An arginine projecting from a loop is the most distinctive residue at this site on the CoA-binding protein from Actinomycetes. Around it, other loops present histidine, proline, isoleucine and asparagine side chains, and a helical stretch adds a glutamate, a leucine and two more arginines.

Target sequence: MKTWAILGLSNNPDRAAFSVAALLKQKGHTIIPVHPKAETVHGEKGYASLEEIPQKVDVVDFFINSELVSRNVDRAIAIGAKAIWLQLGVIDQQGVDRAEAAGLVAIMDRCPAIEYNKG

Starting minibinder, 84 residues: LRVRLEGAEDPEEIHRFFERPEVKAALREISRDERHFEKIKDVVEDAYFYPDDGTERLMARLGVSRREVERAVRLVEALWRRRR

Structure prediction before any mutation:
């Protein structure tokens, strides 16, 4: 069981973040929606940025335009996350390299839903 | 459908941009009414955040046409370039 801050999670059911977050919660993880609108999603209080989260974060999960990743990788490192997970189609090799150099686990271009279903 | 906002670094920056009075006013001028304006704005912002095929499903669900969104995208991209 881990705490996941999910960048790009809103109440838009047409986006993968919505269903992936539901799966993570079903599997017993804590999810924290992070989106500028700061909406409650799946019954969980949302925040506008990673820096506003008042609790420890294990994984920062990226469902955002690849152009927006770099700054938020630095924020993930700064808040003490243990891992970053860049979802399918979210690519920032330099951001991954910085995270790994700082001691984080970095996963890129993969989906947790796919990994859970492999078993 | 691609929305290009060169130099963007942060989701909050983008959201604040879409909330600027001049951006909203420009989008209102090309919209049929207030409800339609809000849908177009939401689609363009969302398309930037999530550049995948879900944008077409969102447009269909909200009842906005691709042509309307493409016009709005060009307007928003021009306003972004002048934001400084």

Every structure and effect described here was computed, and none was confirmed by experiment.

In the starting model, the binder's Asp46, Tyr50, Asp52 and Thr55 gathered around that loop arginine, target Arg15. The backbone of binder helix 3 hydrogen-bonded to target Asn65, helix 1 lay against target Pro36, and helix 4 reached target Asn12 and Asp14. Each variant was compared with its parent, the best design at the time, and all mutations were in the binder.

## A47M and R61I

The predicted verdict on A47M with R61I was a loss. Binder position 47, in helix 3, only grazed the target as either residue. In helix 4, Arg61 had hydrogen-bonded to target Asn12, rested against Pro13 and formed a salt bridge with Asp14, and isoleucine kept none of this. Removing those polar interactions is the likelier cause, although the mutations were not separated and binder Tyr48 also lost contacts.

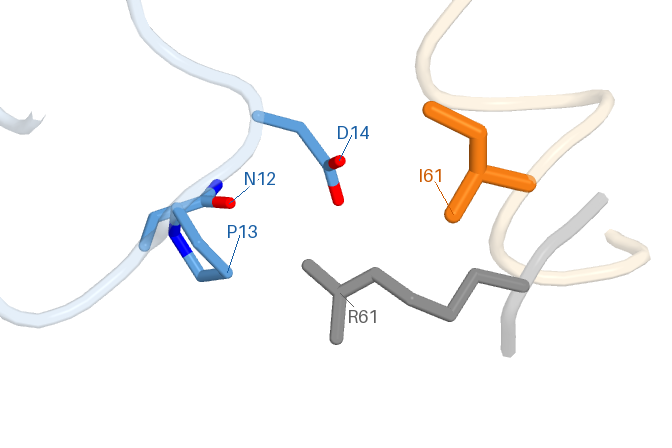
R61I beside target Asn12, Pro13 and Asp14, with the old side chain in gray, the new one in orange and target residues in blue. Dashes in these pictures mark polar contacts in a single prediction; a bond that most other predictions lack is treated as absent in the text.

## E9A

The E9A variant kept roughly the parent's predicted affinity. Glu9, in the binder loop before helix 1, had formed a salt bridge with target Arg71, which alanine hardly reached. That ion pair appeared dispensable, as solvent-exposed ones often are, but the variant offered no reason to replace the parent.

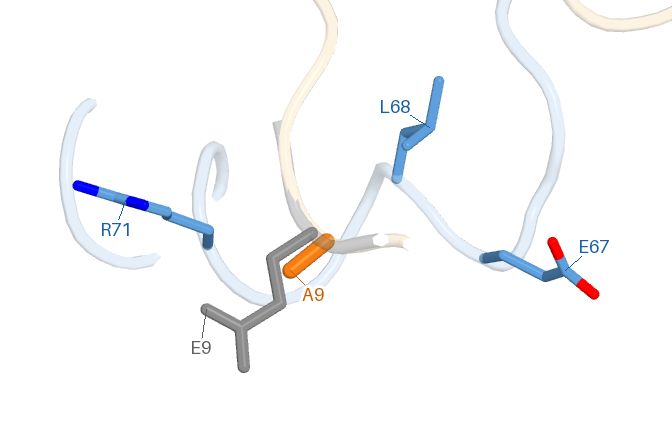
E9A with target Glu67, Leu68 and Arg71.

## Y48H

With Y48H, computed binding held steady against the parent. In binder helix 3, histidine preserved the backbone hydrogen bond to target Asn65 but gave up the tyrosine's packing against Asn65 and Leu68 and its hydrogen bond to Glu67. New contacts elsewhere, including binder Ile14 against target Leu68, may have compensated.

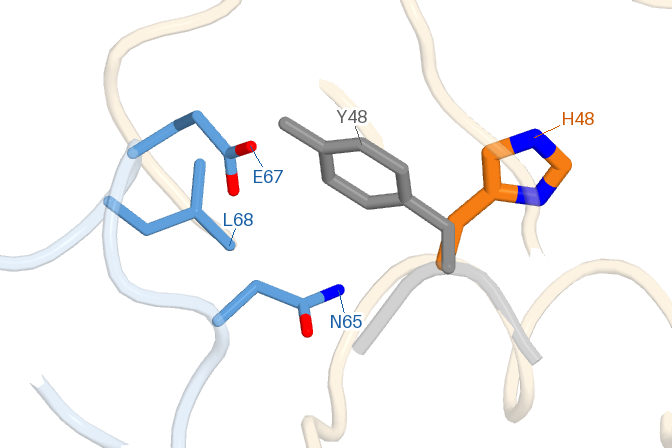
Y48H with target Asn65, Glu67 and Leu68.

## A8R

Modelled in complex with the target, A8R seemed a weaker binder. Neither residue at this loop position did more than brush target Leu68. Binder Asp10 and Glu12 gained salt bridges while Glu12 and Tyr48 lost some packing, so the contacts offered no clear explanation.

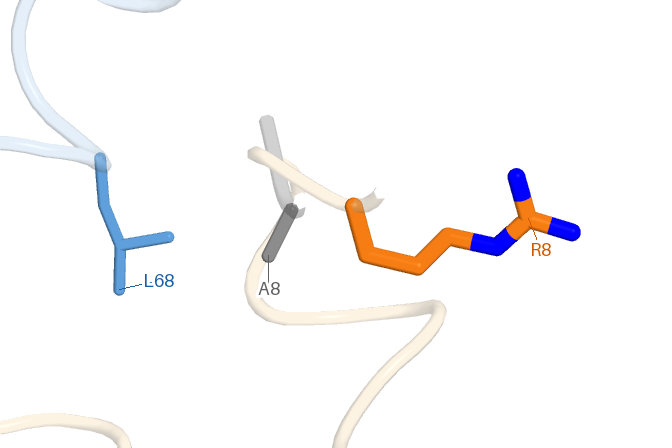
A8R near target Leu68.

## D10W and R61K

Together, D10W and R61K were predicted to be detrimental to binding. In the binder loop, tryptophan lay against target Arg71 and Arg75 but could not reproduce the aspartate's salt bridge to Arg75. Lysine in helix 4 still paired with target Asp14, while losing Asn12 and Pro13. Each mutation removed a polar interaction, and this variant could not apportion the cost.

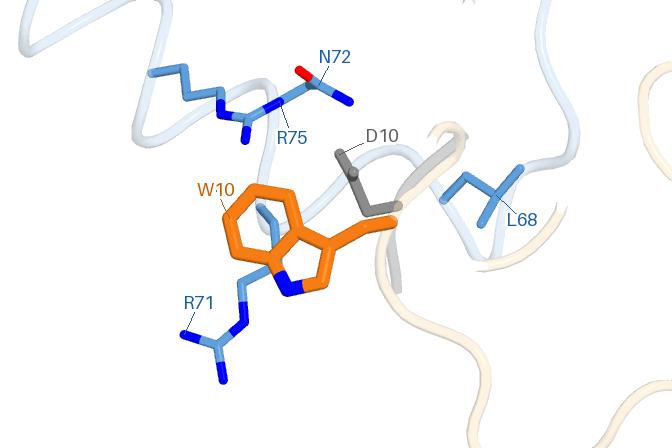
D10W with target Leu68, Arg71, Asn72 and Arg75.

## H15W and Y48M

The computed effect of H15W with Y48M was strongly unfavorable. In the parent, binder His15 had rested against target Pro36 and Lys37, and binder Tyr48 against target Asn65 and Leu68. The variant could not be placed reliably on the target, leaving no new contacts to interpret. Tryptophan may have been too bulky for its place in helix 1, but the methionine could also have been responsible.

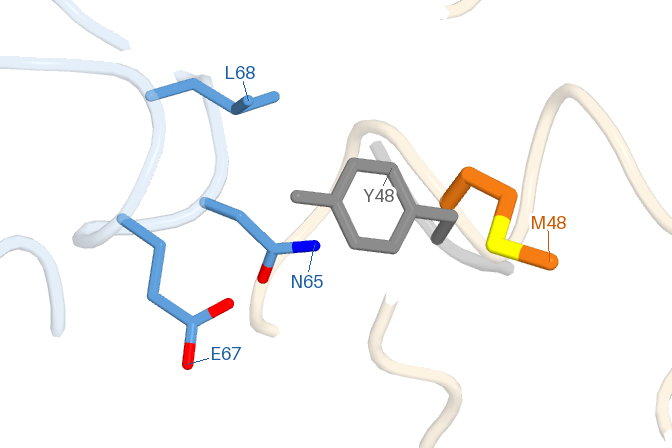
Y48M with target Asn65, Glu67 and Leu68.

## Y48R

For Y48R, the prediction came back neutral. Arginine made only glancing contact with target Asn65, Glu67 and Leu68, all of which the tyrosine had engaged, and formed no salt bridge despite the nearby carboxylate. Taken with Y48H, this suggested that the binder did not depend on the tyrosine side chain here.

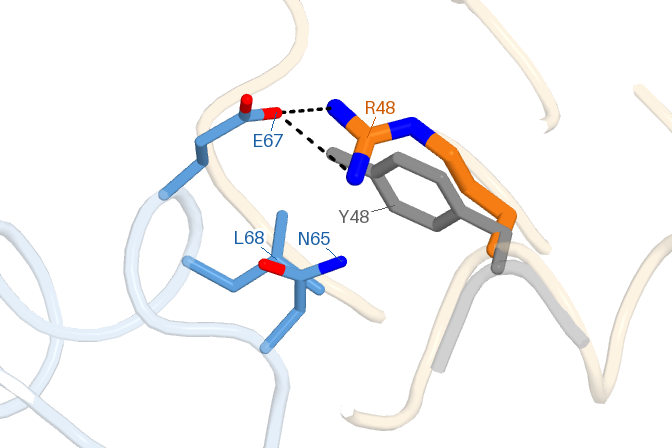
Y48R with target Asn65, Glu67 and Leu68.

## L5S and R57E

The variant carrying L5S and R57E lost predicted affinity. Serine in the binder's opening loop gained a hydrogen bond to target Glu67, which leucine had scarcely reached, while binder Tyr48 lost its own bond to that glutamate. In helix 4, position 57 lay against target Asp14 as either arginine or glutamate. Losing a hydrophobic side chain or reversing a charge might have mattered, but the contacts did not settle which.

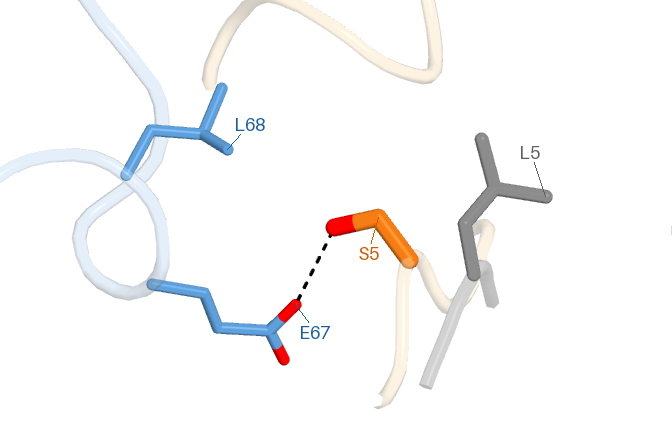
L5S near target Glu67 and Leu68.

## P51G and R57E

With P51G and R57E, modelled binding improved over the parent. Glycine, in the loop after binder helix 3, gave up most of the proline's contact with target Asn65, and Glu57 put a negative charge beside target Asp14. Neither looked helpful locally, but binder Arg4 gained a salt bridge to target Glu67, and binder Ile14 settled against target Leu68. A more flexible loop may have let the binder seat differently, though P51G was never tried alone. This variant became the parent.

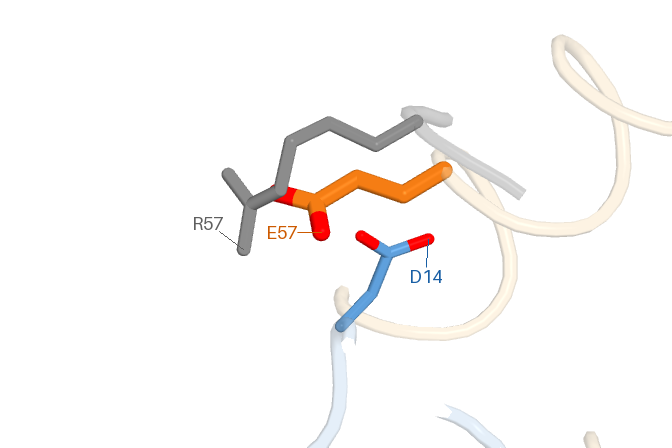
R57E beside target Asp14.

## P11I and E12R

Combining P11I and E12R gave what seemed, in the model, a weaker binder. At the start of binder helix 1, isoleucine kept the proline's contact with target Pro36 and exchanged Leu68 for Ile64. Arginine turned a like-charge approach to target Glu52 into a salt bridge. Those contacts did not account for the decline; one possibility is that proline, which suits the first turn of a helix, had helped shape this segment.

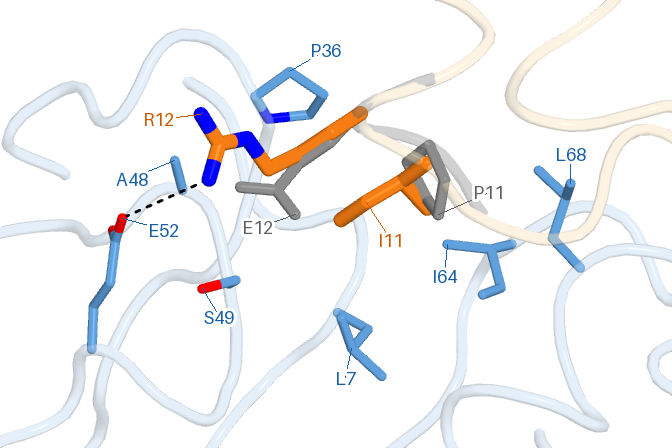
P11I and E12R with nearby target residues including Pro36, Ala48, Glu52, Ile64 and Leu68.

## A26V

A26V was predicted to be neutral for binding. The position lay in binder helix 2, where neither alanine nor valine made a persistent contact with the target, and the extra bulk was apparently tolerated.

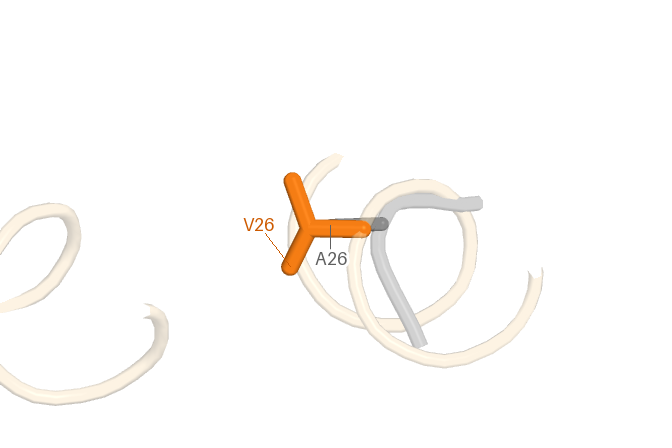
A26V, with no target residue close enough to be drawn.

## D10E

D10E had essentially no computed effect on binding. Aspartate in the binder loop had paired with target Arg75, whereas the longer glutamate lay along both Arg71 and Arg75 and formed salt bridges with each. The neighboring binder residues Glu9 and Glu12 lost packing, perhaps cancelling the benefit, and the mutation was not kept.

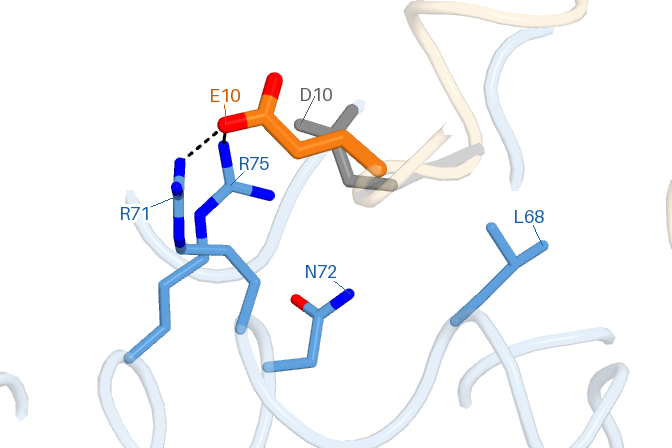
D10E with target Leu68, Arg71, Asn72 and Arg75.

## E12W

The verdict on E12W was a predicted loss. Tryptophan in binder helix 1 removed the like charge near target Glu52 and spread across Pro36, Ala48 and Ser49. However, binder Pro11 came away from target Pro36, and binder Glu9 stopped packing against target Arg71. The indole may have made its contacts at its neighbors' expense.

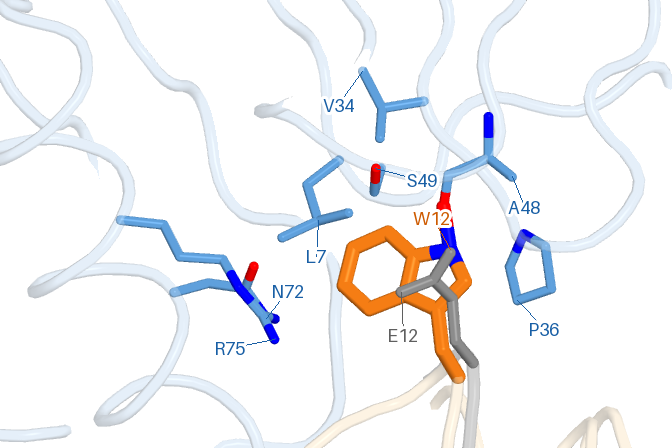
E12W among target residues including Pro36, Ala48 and Ser49.

## R4S and F49L

The variant with R4S and F49L gained predicted affinity. Serine in the binder's opening loop gave up the arginine's salt bridge to target Glu67. In helix 3, leucine retained the phenylalanine's packing against target His35 and Ile64 and its backbone hydrogen bond with Asn65, but no longer reached Gly8 or Pro36. Since both positions shed contacts, the reason was not obvious. Leucine may simply have fitted more comfortably, though neither mutation was isolated. Both were carried forward.

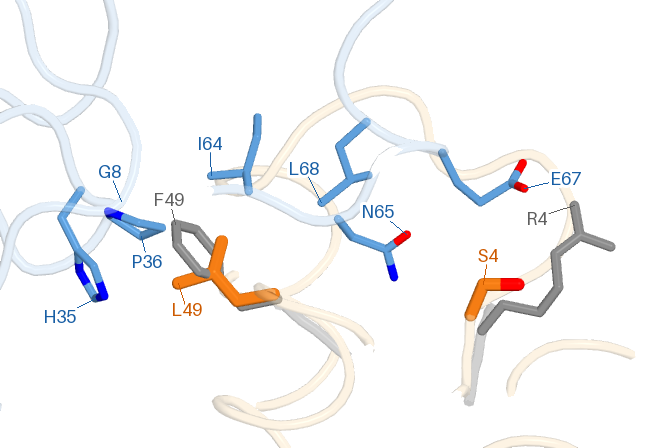
F49L and R4S with target Gly8, His35, Pro36, Ile64, Asn65, Glu67 and Leu68.

## H15F

With H15F, computed binding improved over the parent. Histidine in binder helix 1 had by now been resting only on target Pro36, while phenylalanine covered His35, Pro36 and Lys37. Binder Glu45 also gained a salt bridge to target Lys37. A nonpolar ring plausibly suited this surface of rings and lysine methylenes better than imidazole did. The gain belonged to this single mutation, which joined the parent.

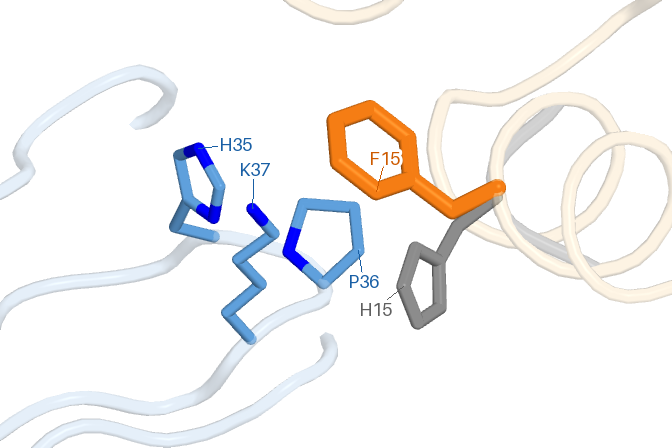
H15F with target His35, Pro36 and Lys37.

## Y50F and E57N

Modelled on the target, the variant with Y50F and E57N seemed a much weaker binder. Tyr50, at the end of binder helix 3, had hydrogen-bonded to the backbone of target Gly8. Phenylalanine stayed against target Gly8 and Arg15 but lost that bond and the contact with Phe63. Binder Asn57 still lay against target Asp14, now without the like charge. The missing hydroxyl was therefore the more natural suspect, although E57N could have contributed.

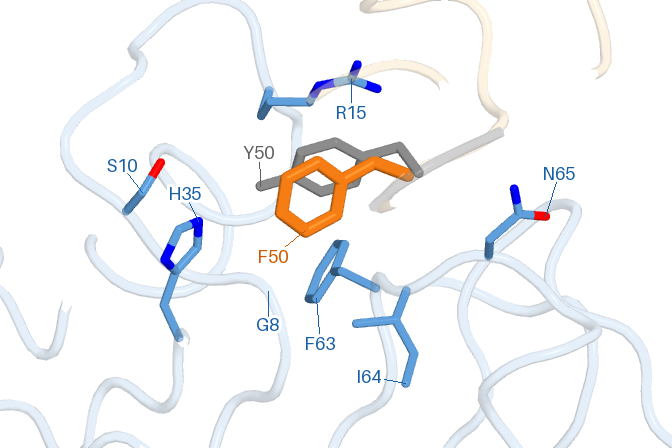
Y50F among target residues including Gly8, Arg15, His35, Phe63 and Ile64.

## F15A and E57N

F15A with E57N was predicted to be severely detrimental to binding. Alanine reached only target Pro36, leaving His35 and Lys37 uncovered, and binder Glu45 lost its salt bridge to that lysine. Binder Asn57 only skimmed target Asp14. The result agreed with the value of the phenyl ring seen in H15F, but E57N had now appeared in two large losses and could not be cleared.

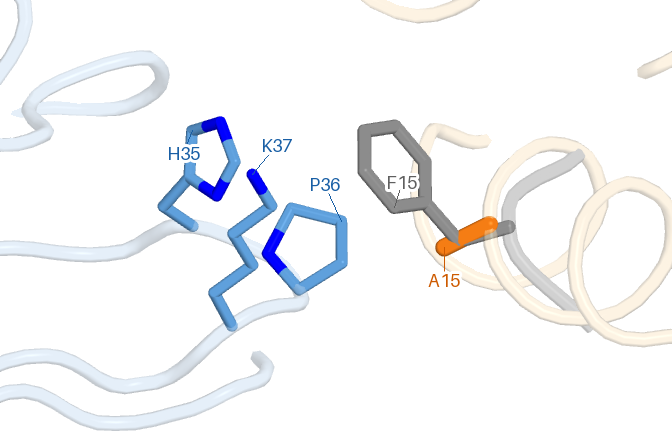
F15A with target His35, Pro36 and Lys37.

## E12P and L49N

The expected effect of E12P with L49N on binding was unfavorable. Proline in binder helix 1 touched target Pro36 but lost the glutamate's packing against Ala48 and Ser49 and its salt bridge to Arg75. Asparagine in helix 3 kept the backbone bond with target Asn65 while losing the leucine's contacts with His35 and Ile64. A polar amide was probably a poor substitute on that patch, though either mutation could explain the result.

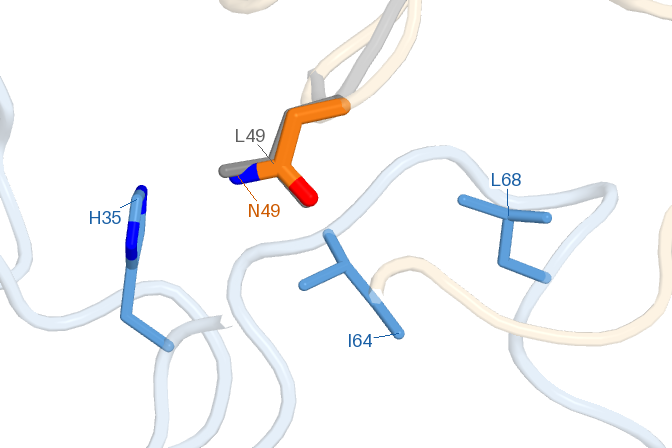
L49N with target His35, Ile64 and Leu68.

## E9R and R61K

E9R with R61K came out neutral in the prediction. Arginine in the binder loop still lay against target Arg71, with like charges replacing the salt bridge. Binder Lys61 retained the ion pair with target Asp14 but not the hydrogen bond to Asn12. Unless the two effects cancelled, both lost interactions were dispensable, which hinted that D10W had been the costlier partner of R61K earlier. The parent stayed as it was.

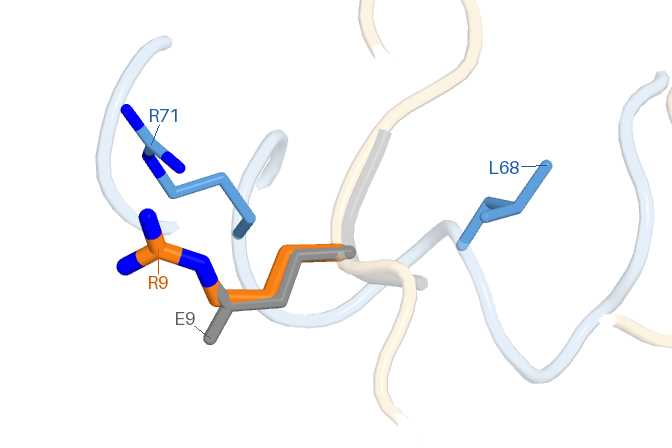
E9R near target Leu68 and Arg71.

## The final design

The best design was the one produced by H15F. It carried R4S, H15F, F49L, P51G and R57E, was predicted to bind far better than the starting design, and had a confidently modelled interface.

Final sequence: LRVSLEGAEDPEEIFRFFERPEVKAALREISRDERHFEKIKDVVEDAYLYGDDGTEELMARLGVSRREVERAVRLVEALWRRRR

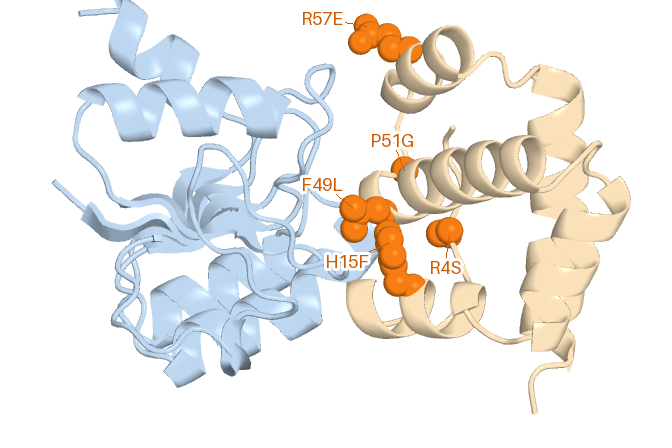
The final complex, with the target in pale blue, the binder in pale orange and the side chains that differ from the start as orange spheres.

## What this target wants

The predictions favored moderately sized nonpolar side chains against the target's loops: phenylalanine at binder position 15 over target His35, Pro36 and Lys37, and leucine at binder position 49 against target His35 and Ile64, with its backbone bonded to Asn65. They also favored keeping binder Tyr50, hydrogen-bonded to the backbone of target Gly8. Of these preferences, only Phe15 was established by a single mutation. Binder Ser4 arrived with Leu49, and Gly51 with Glu57, so they are best borrowed as pairs.

Around this center, the preferred design met the target's positive charges with carboxylates: binder Asp46 and Asp52 at target Arg15, binder Asp42 and Glu45 at target Lys37, and binder Asp10 at target Arg71 and Arg75. Only the last was varied, and glutamate served equally well. A positive side chain at binder position 61, facing target Asp14, also seemed worth keeping, whereas binder positions 9, 26 and 48 tolerated the single substitutions tried.

The predictions argued against arginine at binder position 8 and against replacing binder Pro11 or Glu12, most directly with tryptophan at 12. With the caution due to paired mutations, they also discouraged tryptophan at 10 or 15, alanine at 15, asparagine at 49 or 57, and removal of the Tyr50 hydroxyl. An added salt bridge or a larger side chain was no guarantee of better predicted binding.